Interviewer: Which surface does this antibody Fv cover? The target is the guanine nucleotide exchange domain of archaeal elongation factor EF1B.

Target: MGKVLTRLKVFPEEGTDLNELLERVKSVPGNNTAKIEDYVFGVKIIIASFVCEDSAAHDFEEEVKKVPGVSEVQVEEVGLIT

Starting design: VH: QVQLQQPGTDLVKPGASVKLSCKASGYTSKNLYLHWVKQRPGQGLEWIGNIDLDNGDTNQNEKFKNKATLTVDKSSSTAYMHLSSLTSEDSAVYYCAIVFPPGDYWGQGTTLTVSS VL: DIVMTQSQKFMSTSVGDRVSVTCKASQNIDTSVAWYQQKPGQSPKALIYSASRRLSGVPDRFTGSGSGTDFTLTISDVQSEDLTEYFCEQDYSGPLTFGGGTKLEIK

Co-folded model of the target and the binder:
């Protein structure tokens, strides 16, 4: 019995309040971590991880895409954690 | 698809001024910043400043405050950089760049030559 | 201004080797470092952000590491197209500043 970690790059829409978006991302069920990080040329993004049981199917990429203020989501990593 | 179009070359004399252009297309976001970067051979890259393509707000490297003036024509989506009192130290390739996540997009650069 | 120093302007390597490009910041900048690749006659292209994270489409043979003042771009299994120039850059505080560049050449 194990857990699956999904790490996502979360790109905000232009003009979005990043702290408000961060709180919305943290509210997605299964959120493990979420942090504002520097991207390039002073742009900021959110790096967020999510955990679910390996016996359950979750598409966190699609769930986070639905969060208001999110422009795009990319999967950085998916893996079992022990 | 974001595209940034710059003229390829410009040749000017010392003491003159020049207005370099960068035409942006293919983006849909508001408050997108366009950056200007100078590259002299063997000297690496220098950030000149940026401009908000929607409202014209600028942030500028203090080193260039008396050299470069950044403007934008919103109706044509064209950013401009006016360089004044040109010297040989202004001879460089000048790039414009935009970060439109997830990508970074650069113009092909304008080679400015200041020569007598 | 934060000075980014790439002490080696040229490095020799061979296809298939592992090579590391270094960059030193004049002050602690946490992980606020990006790495750019520039091929001759072309504009720069971002490879790494936040010291260690790859942009989309960047091959996983490119890895970044470091925090504070010392940063490294490592290329494992060097390919012929990797034999070009690399710049570090900080966006910890304004103005944005770049390293002087390191050119990888065939041994």
């Amino acid at each position: 019995m194990g857990k699956v970690l999904t790490r996502l790059k979360v790109f905000p829409e232009e003009g979005t309040d990043l702290n408000e978006l961060l709180e919305r991302v943290k509210s997605v069920p299964g959120n493990n971590t979420a942090k504002i990080e520097d991207y390039v040329f002073g742009v900021k993004i959110i790096i967020a991880s999510f955990v679910c049981e390996d016996s359950a199917a979750h598409d966190f990429e699609e769930e986070v895409k639905k969060v208001p203020g999110v422009s795009e989501v990319q999967v950085e990593e998916v893996g079992l954690i022990t | 698809q974001v595209q940034l179009q710059q003229p390829g070359t410009d040749l000017v004399k010392p003491g003159a001024s020049v207005k370099l252009s960068c035409k942006a297309s293919g983006y849909t976001s508001k408050n997108l910043y366009l950056h200007w970067v100078k590259q002299r051979p063997g000297q690496g890259l220098e950030w000149i400043g940026n401009i908000d393509l929607d409202n014209g707000d600028t942030n500028q490297n203090e080193k260039f405050k008396n050299k470069a003036t950044l403007t934008v024509d919103k109706s044509s989506s064209t950013a401009y950089m006016h360089l004044s009192s040109l010297t040989s130290e202004d001879s460089a390739v000048y790039y414009c760049a935009i970060v439109f996540p997830p990508g970074d997009y650069w113009g092909q650069g304008t080679t400015l030559t200041v020569s007598s | 201004d934060i000075v980014m120093t790439q002490s080696q302007k040229f490095m020799s390597t061979s296809v298939g080797d592992r090579v590391s490009v270094t960059c030193k910041a004049s002050q602690n900048i946490d992980t606020s470092v990006a790495w750019y690749q520039q091929k001759p006659g072309q504009s720069p292209k971002a490879l790494i952000y936040s010291a260690s994270r790859r942009l989309s489409g960047v091959p996983d043979r490119f890895t970044g590491s470091g925090s504070g003042t010392d940063f490294t771009l490592t290329i494992s299994d060097v390919q012929s197209e990797d034999l070009t120039e690399y710049f570090c850059e900080q966006d910890y505080s304004g103005p944005l500043t770049f390293g002087g560049g390191t050119k990888l050449e065939i041994k």

Designer: It covers a stretch of strands and adjoining loops, where aromatic and aliphatic side chains lie among charged ones. All structures and outcomes here are computed, and none has been measured. Numbering is sequential along each chain, and the reference is the best design so far.

Interviewer: Heavy valine 99, in CDR-H3, rests against target Tyr39, Val40, Phe41 and Val43. Is the binder improved by changing it to phenylalanine?

Designer: It appears not; predicted binding worsens greatly. No reliable bound structure emerges, perhaps because the ring overfills a snug hydrophobic space.

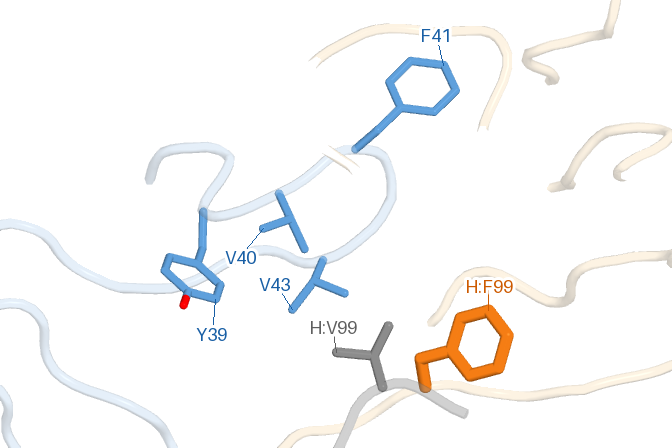
Heavy valine 99 to phenylalanine beside target Tyr39, Val40, Phe41 and Val43, with the old side chain gray, the new orange and target residues blue. These views use one predicted model apiece and draw its polar contacts as dashes; the description keeps to bonds found in a majority of the models.

Interviewer: Light tyrosine 92, in CDR-L3, has no consistent target contact. How does changing it to glycine affect binding?

Designer: It leaves predicted binding about as is. Glycine makes no lasting contact either, so the ring seems dispensable.

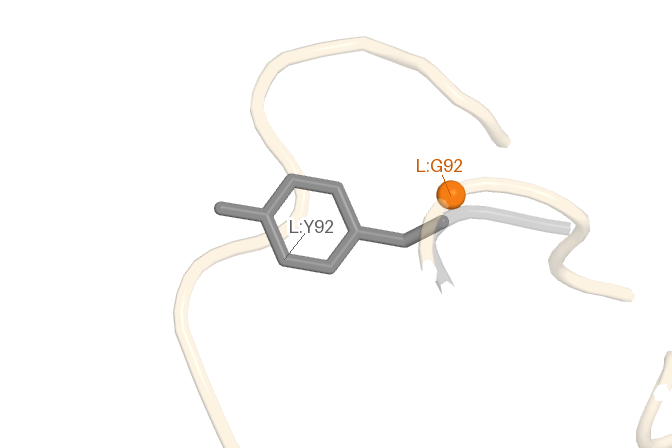
Light tyrosine 92 to glycine, with no target residue nearby.

Interviewer: Light tyrosine 49, in the framework, lies against target Lys9, Tyr39 and Ile45. Does changing it to glutamate make the binder stickier?

Designer: No, far less sticky in the prediction, with no dependable placement. Despite the nearby lysine, a charge probably suits this largely nonpolar patch poorly.

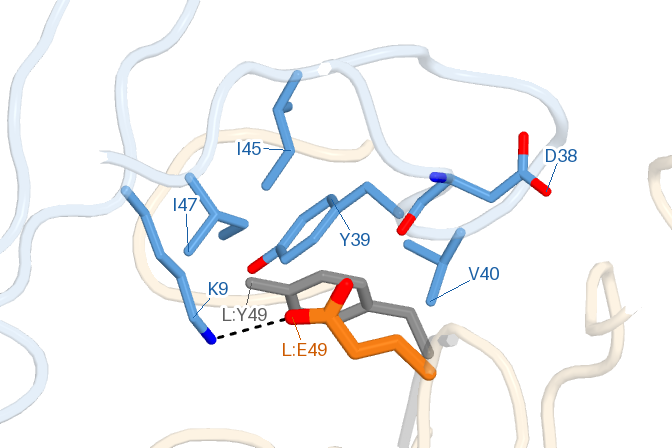
Light tyrosine 49 to glutamate, among target Lys9, Tyr39, Ile45 and Ile47.

Interviewer: Light leucine 55, in CDR-L2, leans on target Tyr39. How does a change to phenylalanine rank?

Designer: Far below the reference in predicted binding. The complex becomes uncertain; the rigid ring may not fit where leucine does.

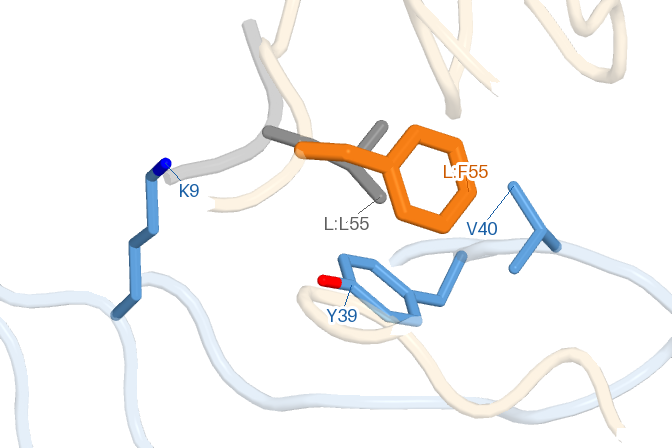
Light leucine 55 to phenylalanine, overlaid on the earlier pose near target Lys9, Tyr39 and Val40.

Interviewer: Heavy leucine 32, in CDR-H1, grazes target Glu14. Does changing it to tryptophan improve the binder?

Designer: It appears not; predicted binding hardly moves. Tryptophan and heavy Lys30 now both rest against Glu14, but covering that charged loop residue apparently adds little.

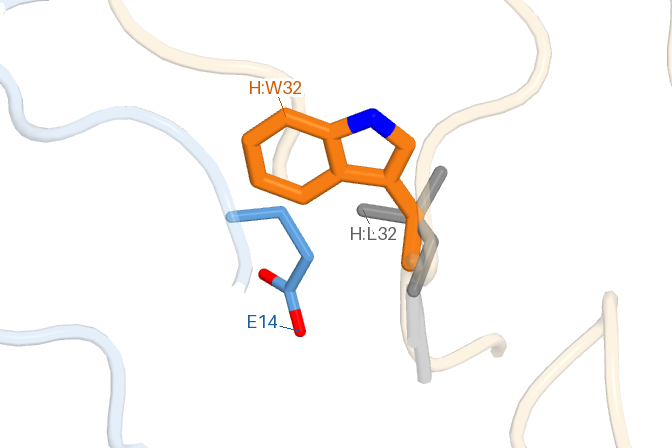
Heavy leucine 32 to tryptophan, beside target Glu14.

Interviewer: Back to the ring against target Lys9, Tyr39 and Ile45. What does light tyrosine 49 to tryptophan do?

Designer: It severely erodes predicted binding, leaving no trustworthy complex. Tryptophan is aromatic too, but probably too bulky here.

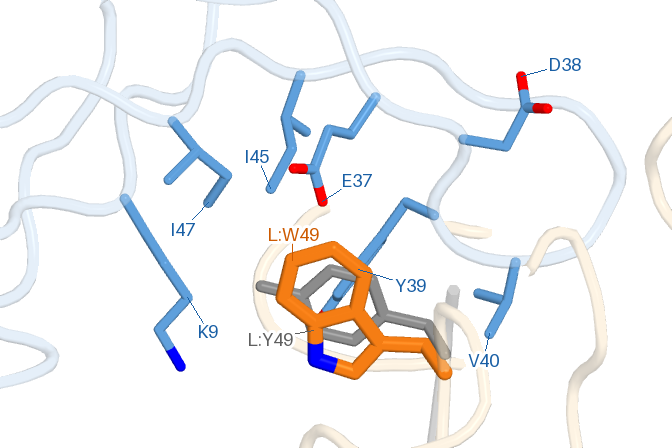
Light tyrosine 49 to tryptophan, among target Lys9, Tyr39, Ile45 and Ile47.

Interviewer: Light arginine 53, in CDR-L2, forms salt bridges with target Glu37 and Glu76 and touches Ile47, but sits near the target's like-charged Arg7. Is the binder stickier with asparagine there?

Designer: No, it is predicted to be less sticky. Short, neutral asparagine only brushes Glu76. The salt bridges and packing likely outweigh any repulsion from Arg7.

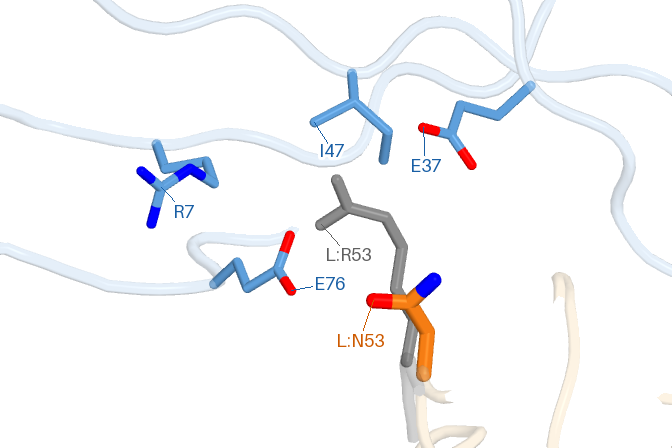
Light arginine 53 to asparagine, with target Arg7, Glu37, Ile47 and Glu76.

Interviewer: Heavy proline 102, in CDR-H3, contacts target Phe11, Glu72 and Gln74, with a backbone hydrogen bond to Tyr39. Where does a change to serine rank?

Designer: Above the reference in predicted binding, so it is carried forward. Serine only skims Gln74, but heavy Pro101 gains contact with Glu72 and backbone hydrogen bonds to Tyr39 and Gln74. Removing a rigid proline may let the loop settle better.

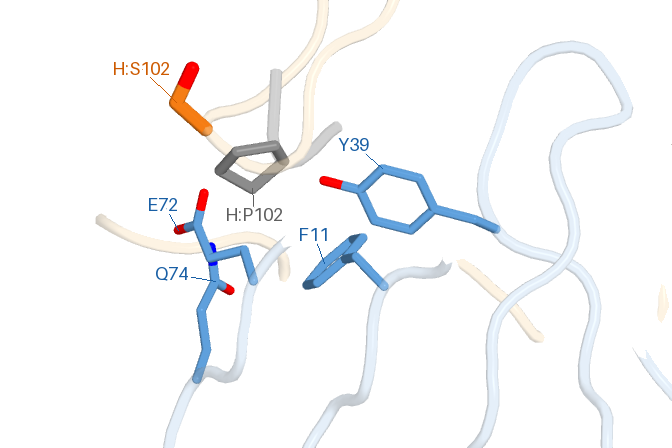
Heavy proline 102 to serine, with target Phe11, Tyr39, Glu72 and Gln74.

Interviewer: In this reference, heavy asparagine 31, in CDR-H1, rests on target Glu14. Is changing it to arginine an improvement?

Designer: It appears not; predicted binding stays about the same. Arginine keeps the contact, but no salt bridge appears despite the opposite charges.

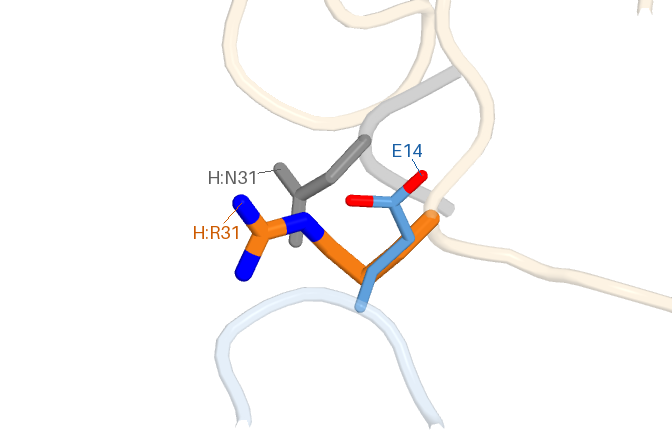
Heavy asparagine 31 to arginine, beside target Glu14.

Interviewer: Heavy serine 102 only skims target Gln74. How does changing it to aspartate affect binding?

Designer: It leaves expected binding much as it is. Aspartate lightly touches Tyr39 and Gln74, suggesting that either small polar residue can serve. Serine stays.

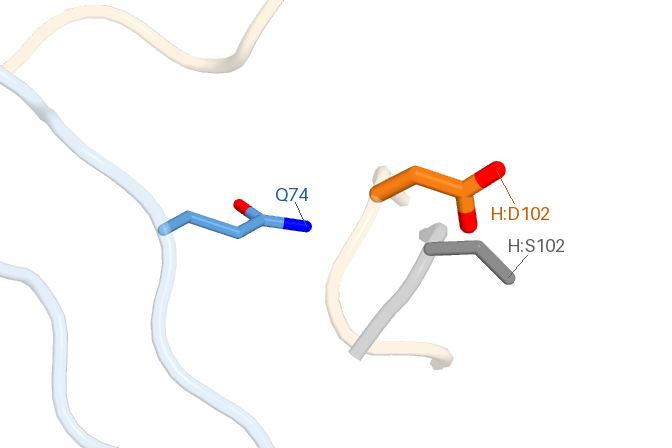
Heavy serine 102 to aspartate, beside target Gln74.

Interviewer: Does light tyrosine 49 to lysine, again replacing the ring against target Lys9, Tyr39 and Ile45, make the binder stickier?

Designer: No, far less sticky by prediction, and its placement is unresolved. Lysine gives up the flat ring and would bring positive charge near Lys9; both probably hurt.

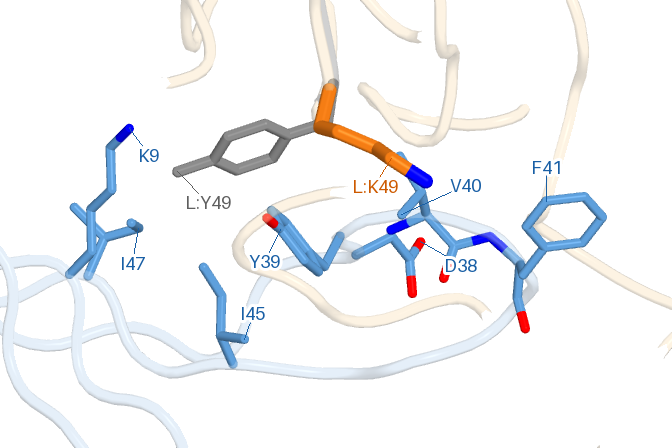
Light tyrosine 49 to lysine, overlaid on the earlier pose near target Lys9, Tyr39 and Ile45.

Interviewer: At that same patch, how does light tyrosine 49 to phenylalanine rank?

Designer: Far above the reference in predicted binding, and it joins heavy Ser102 in the new reference. The ring keeps target Lys9, Tyr39 and Ile45 and adds Ile47. Only the hydroxyl is gone, so the site seems to favor a nonpolar ring of this size.

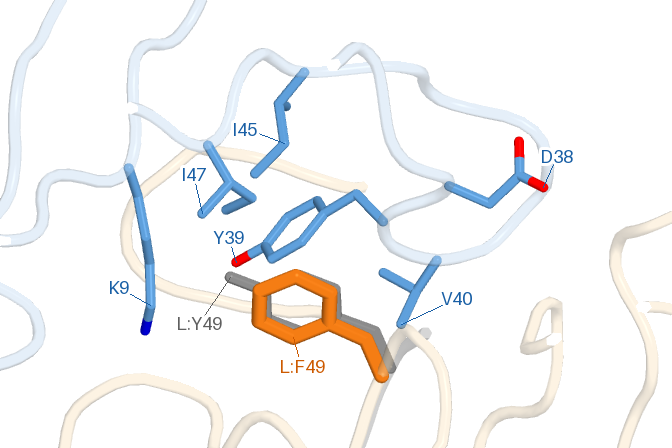
Light tyrosine 49 to phenylalanine, among target Lys9, Tyr39, Ile45 and Ile47.

Interviewer: Heavy aspartate 52, in CDR-H2, makes no regular target contact. Does changing it to asparagine improve things?

Designer: It appears not; the prediction is essentially unchanged. Asparagine doesn't engage the target either, so this charge seems unimportant.

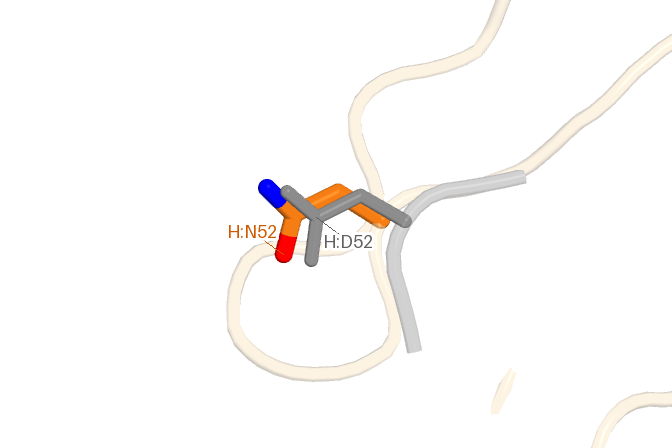
Heavy aspartate 52 to asparagine, with no target residue nearby.

Interviewer: Light serine 32, in CDR-L1, sits against target Asp38 and hydrogen bonds to it. What does a change to asparagine do?

Designer: It erodes predicted binding. Asparagine only grazes Asp38, and light Tyr36 loses contact with target Phe41. The longer side chain may spoil the hydrogen bond geometry and shift the fit.

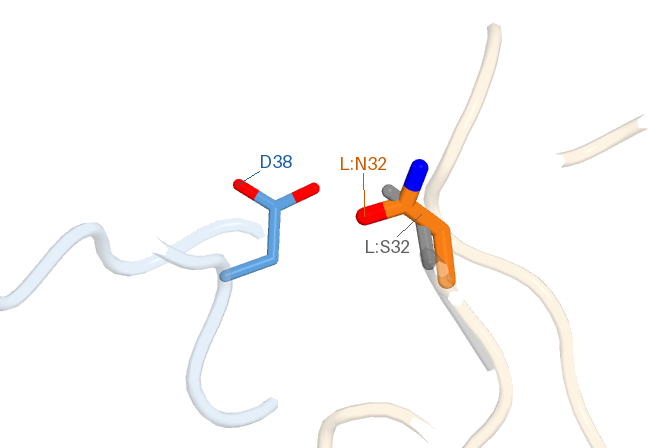
Light serine 32 to asparagine, beside target Asp38.

Interviewer: Heavy proline 101, in CDR-H3, contacts target Phe11 and Glu72, and its backbone bonds to Tyr39 and Gln74. Does changing it to lysine make the binder stickier?

Designer: No, about equally sticky as modelled. Lysine brushes Phe11, Tyr39, Ser71 and Glu72, while heavy Ser102 gains Phe11 and backbone hydrogen bonds to Tyr39 and Glu72. Heavy Asn31 loses target Glu14, and heavy Trp47 loses target Phe41. Gains and losses may cancel; proline stays.

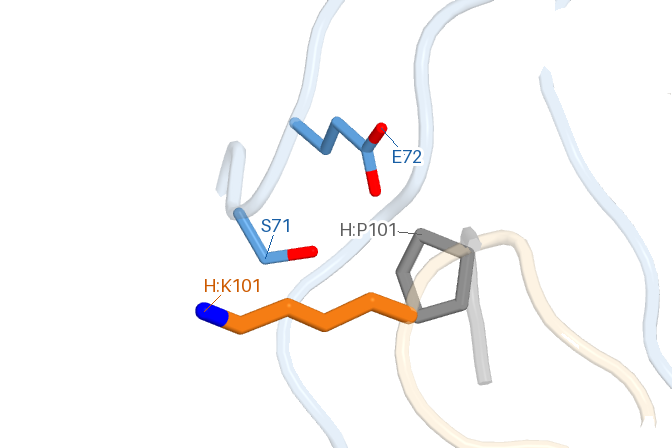
Heavy proline 101 to lysine near target Ser71 and Glu72, with the old binder overlaid on the new pose.

Interviewer: Light aspartate 30, in CDR-L1, has no persistent target contact. How does a change to glycine rank?

Designer: Far below the reference in predicted binding, with no convincing bound arrangement. The contacts don't explain this, though glycine might loosen the loop carrying light Ser32.

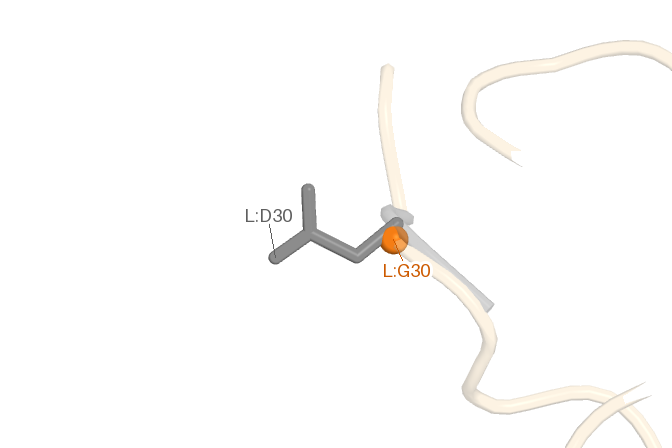
Light aspartate 30 to glycine, overlaid on the earlier pose, with no target residue nearby.

Interviewer: Does heavy valine 99 to lysine, against target Tyr39, Val40, Phe41 and Val43, improve the binder?

Designer: It appears not; predicted binding falls sharply and the complex is uncertain. Lysine would put length and charge into a hydrophobic space. Together with phenylalanine's result, that suggests a need for something compact and nonpolar.

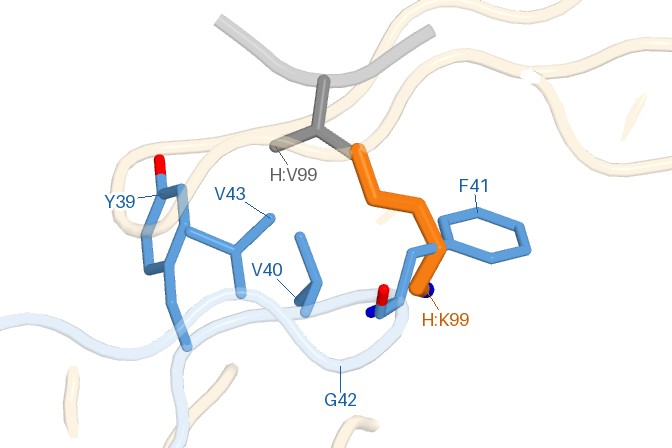
Heavy valine 99 to lysine, overlaid on the earlier pose near target Tyr39, Val40, Phe41 and Val43.

Interviewer: How does heavy proline 101 to phenylalanine affect binding, given proline's contacts with target Phe11, Glu72, Tyr39 and Gln74?

Designer: It greatly erodes predicted binding. Yet the same packing and backbone hydrogen bonds remain, so the contacts offer no explanation.

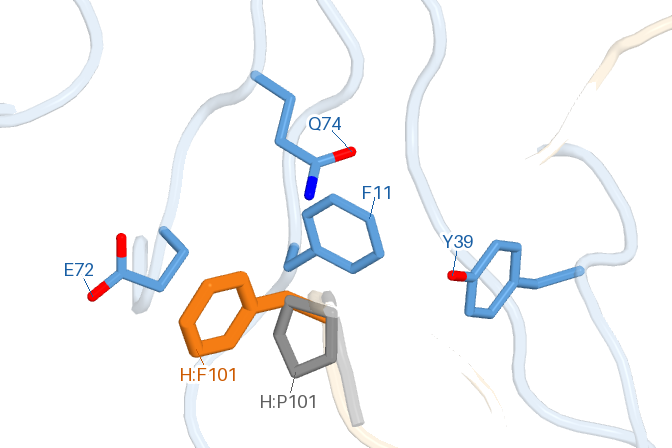
Heavy proline 101 to phenylalanine, with target Phe11, Tyr39, Glu72 and Gln74.

Interviewer: Which design is best overall?

Designer: The one combining heavy proline 102 to serine with light tyrosine 49 to phenylalanine. It is predicted to bind far better than the start, with a confidently modelled interface.

Final design: VH: QVQLQQPGTDLVKPGASVKLSCKASGYTSKNLYLHWVKQRPGQGLEWIGNIDLDNGDTNQNEKFKNKATLTVDKSSSTAYMHLSSLTSEDSAVYYCAIVFPSGDYWGQGTTLTVSS VL: DIVMTQSQKFMSTSVGDRVSVTCKASQNIDTSVAWYQQKPGQSPKALIFSASRRLSGVPDRFTGSGSGTDFTLTISDVQSEDLTEYFCEQDYSGPLTFGGGTKLEIK

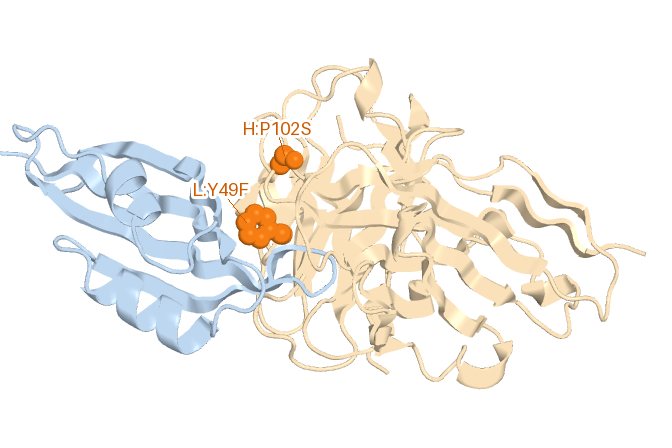
The final complex, with the target pale blue, the binder pale orange and the changed side chains as orange spheres.

Interviewer: What does this target want from a binder?

Designer: The predictions favor enclosing target Phe41 between the chains, using heavy His35, Val37, Trp47, Ala97 and Trp106 and light Tyr36 and Leu96, though none of these is varied here. Beside it they favor compact, nonpolar heavy Val99. Around target Tyr39 they prefer leucine at light 55 and phenylalanine at light 49, reaching target Ile45 and Ile47.

Among polar contacts, they favor light Arg53 bridging target Glu37 and Glu76, and light Ser32 bonding to target Asp38. A small polar residue at heavy 102 is preferred to proline, with the CDR-H3 backbone bonding to target Tyr39.

They argue against extra bulk at heavy 99 or light 49 and 55, charge at heavy 99 or light 49, phenylalanine at heavy 101, and glycine at light 30, even though that position lacks steady contact. Larger side chains near target Glu14 bring no predicted gain.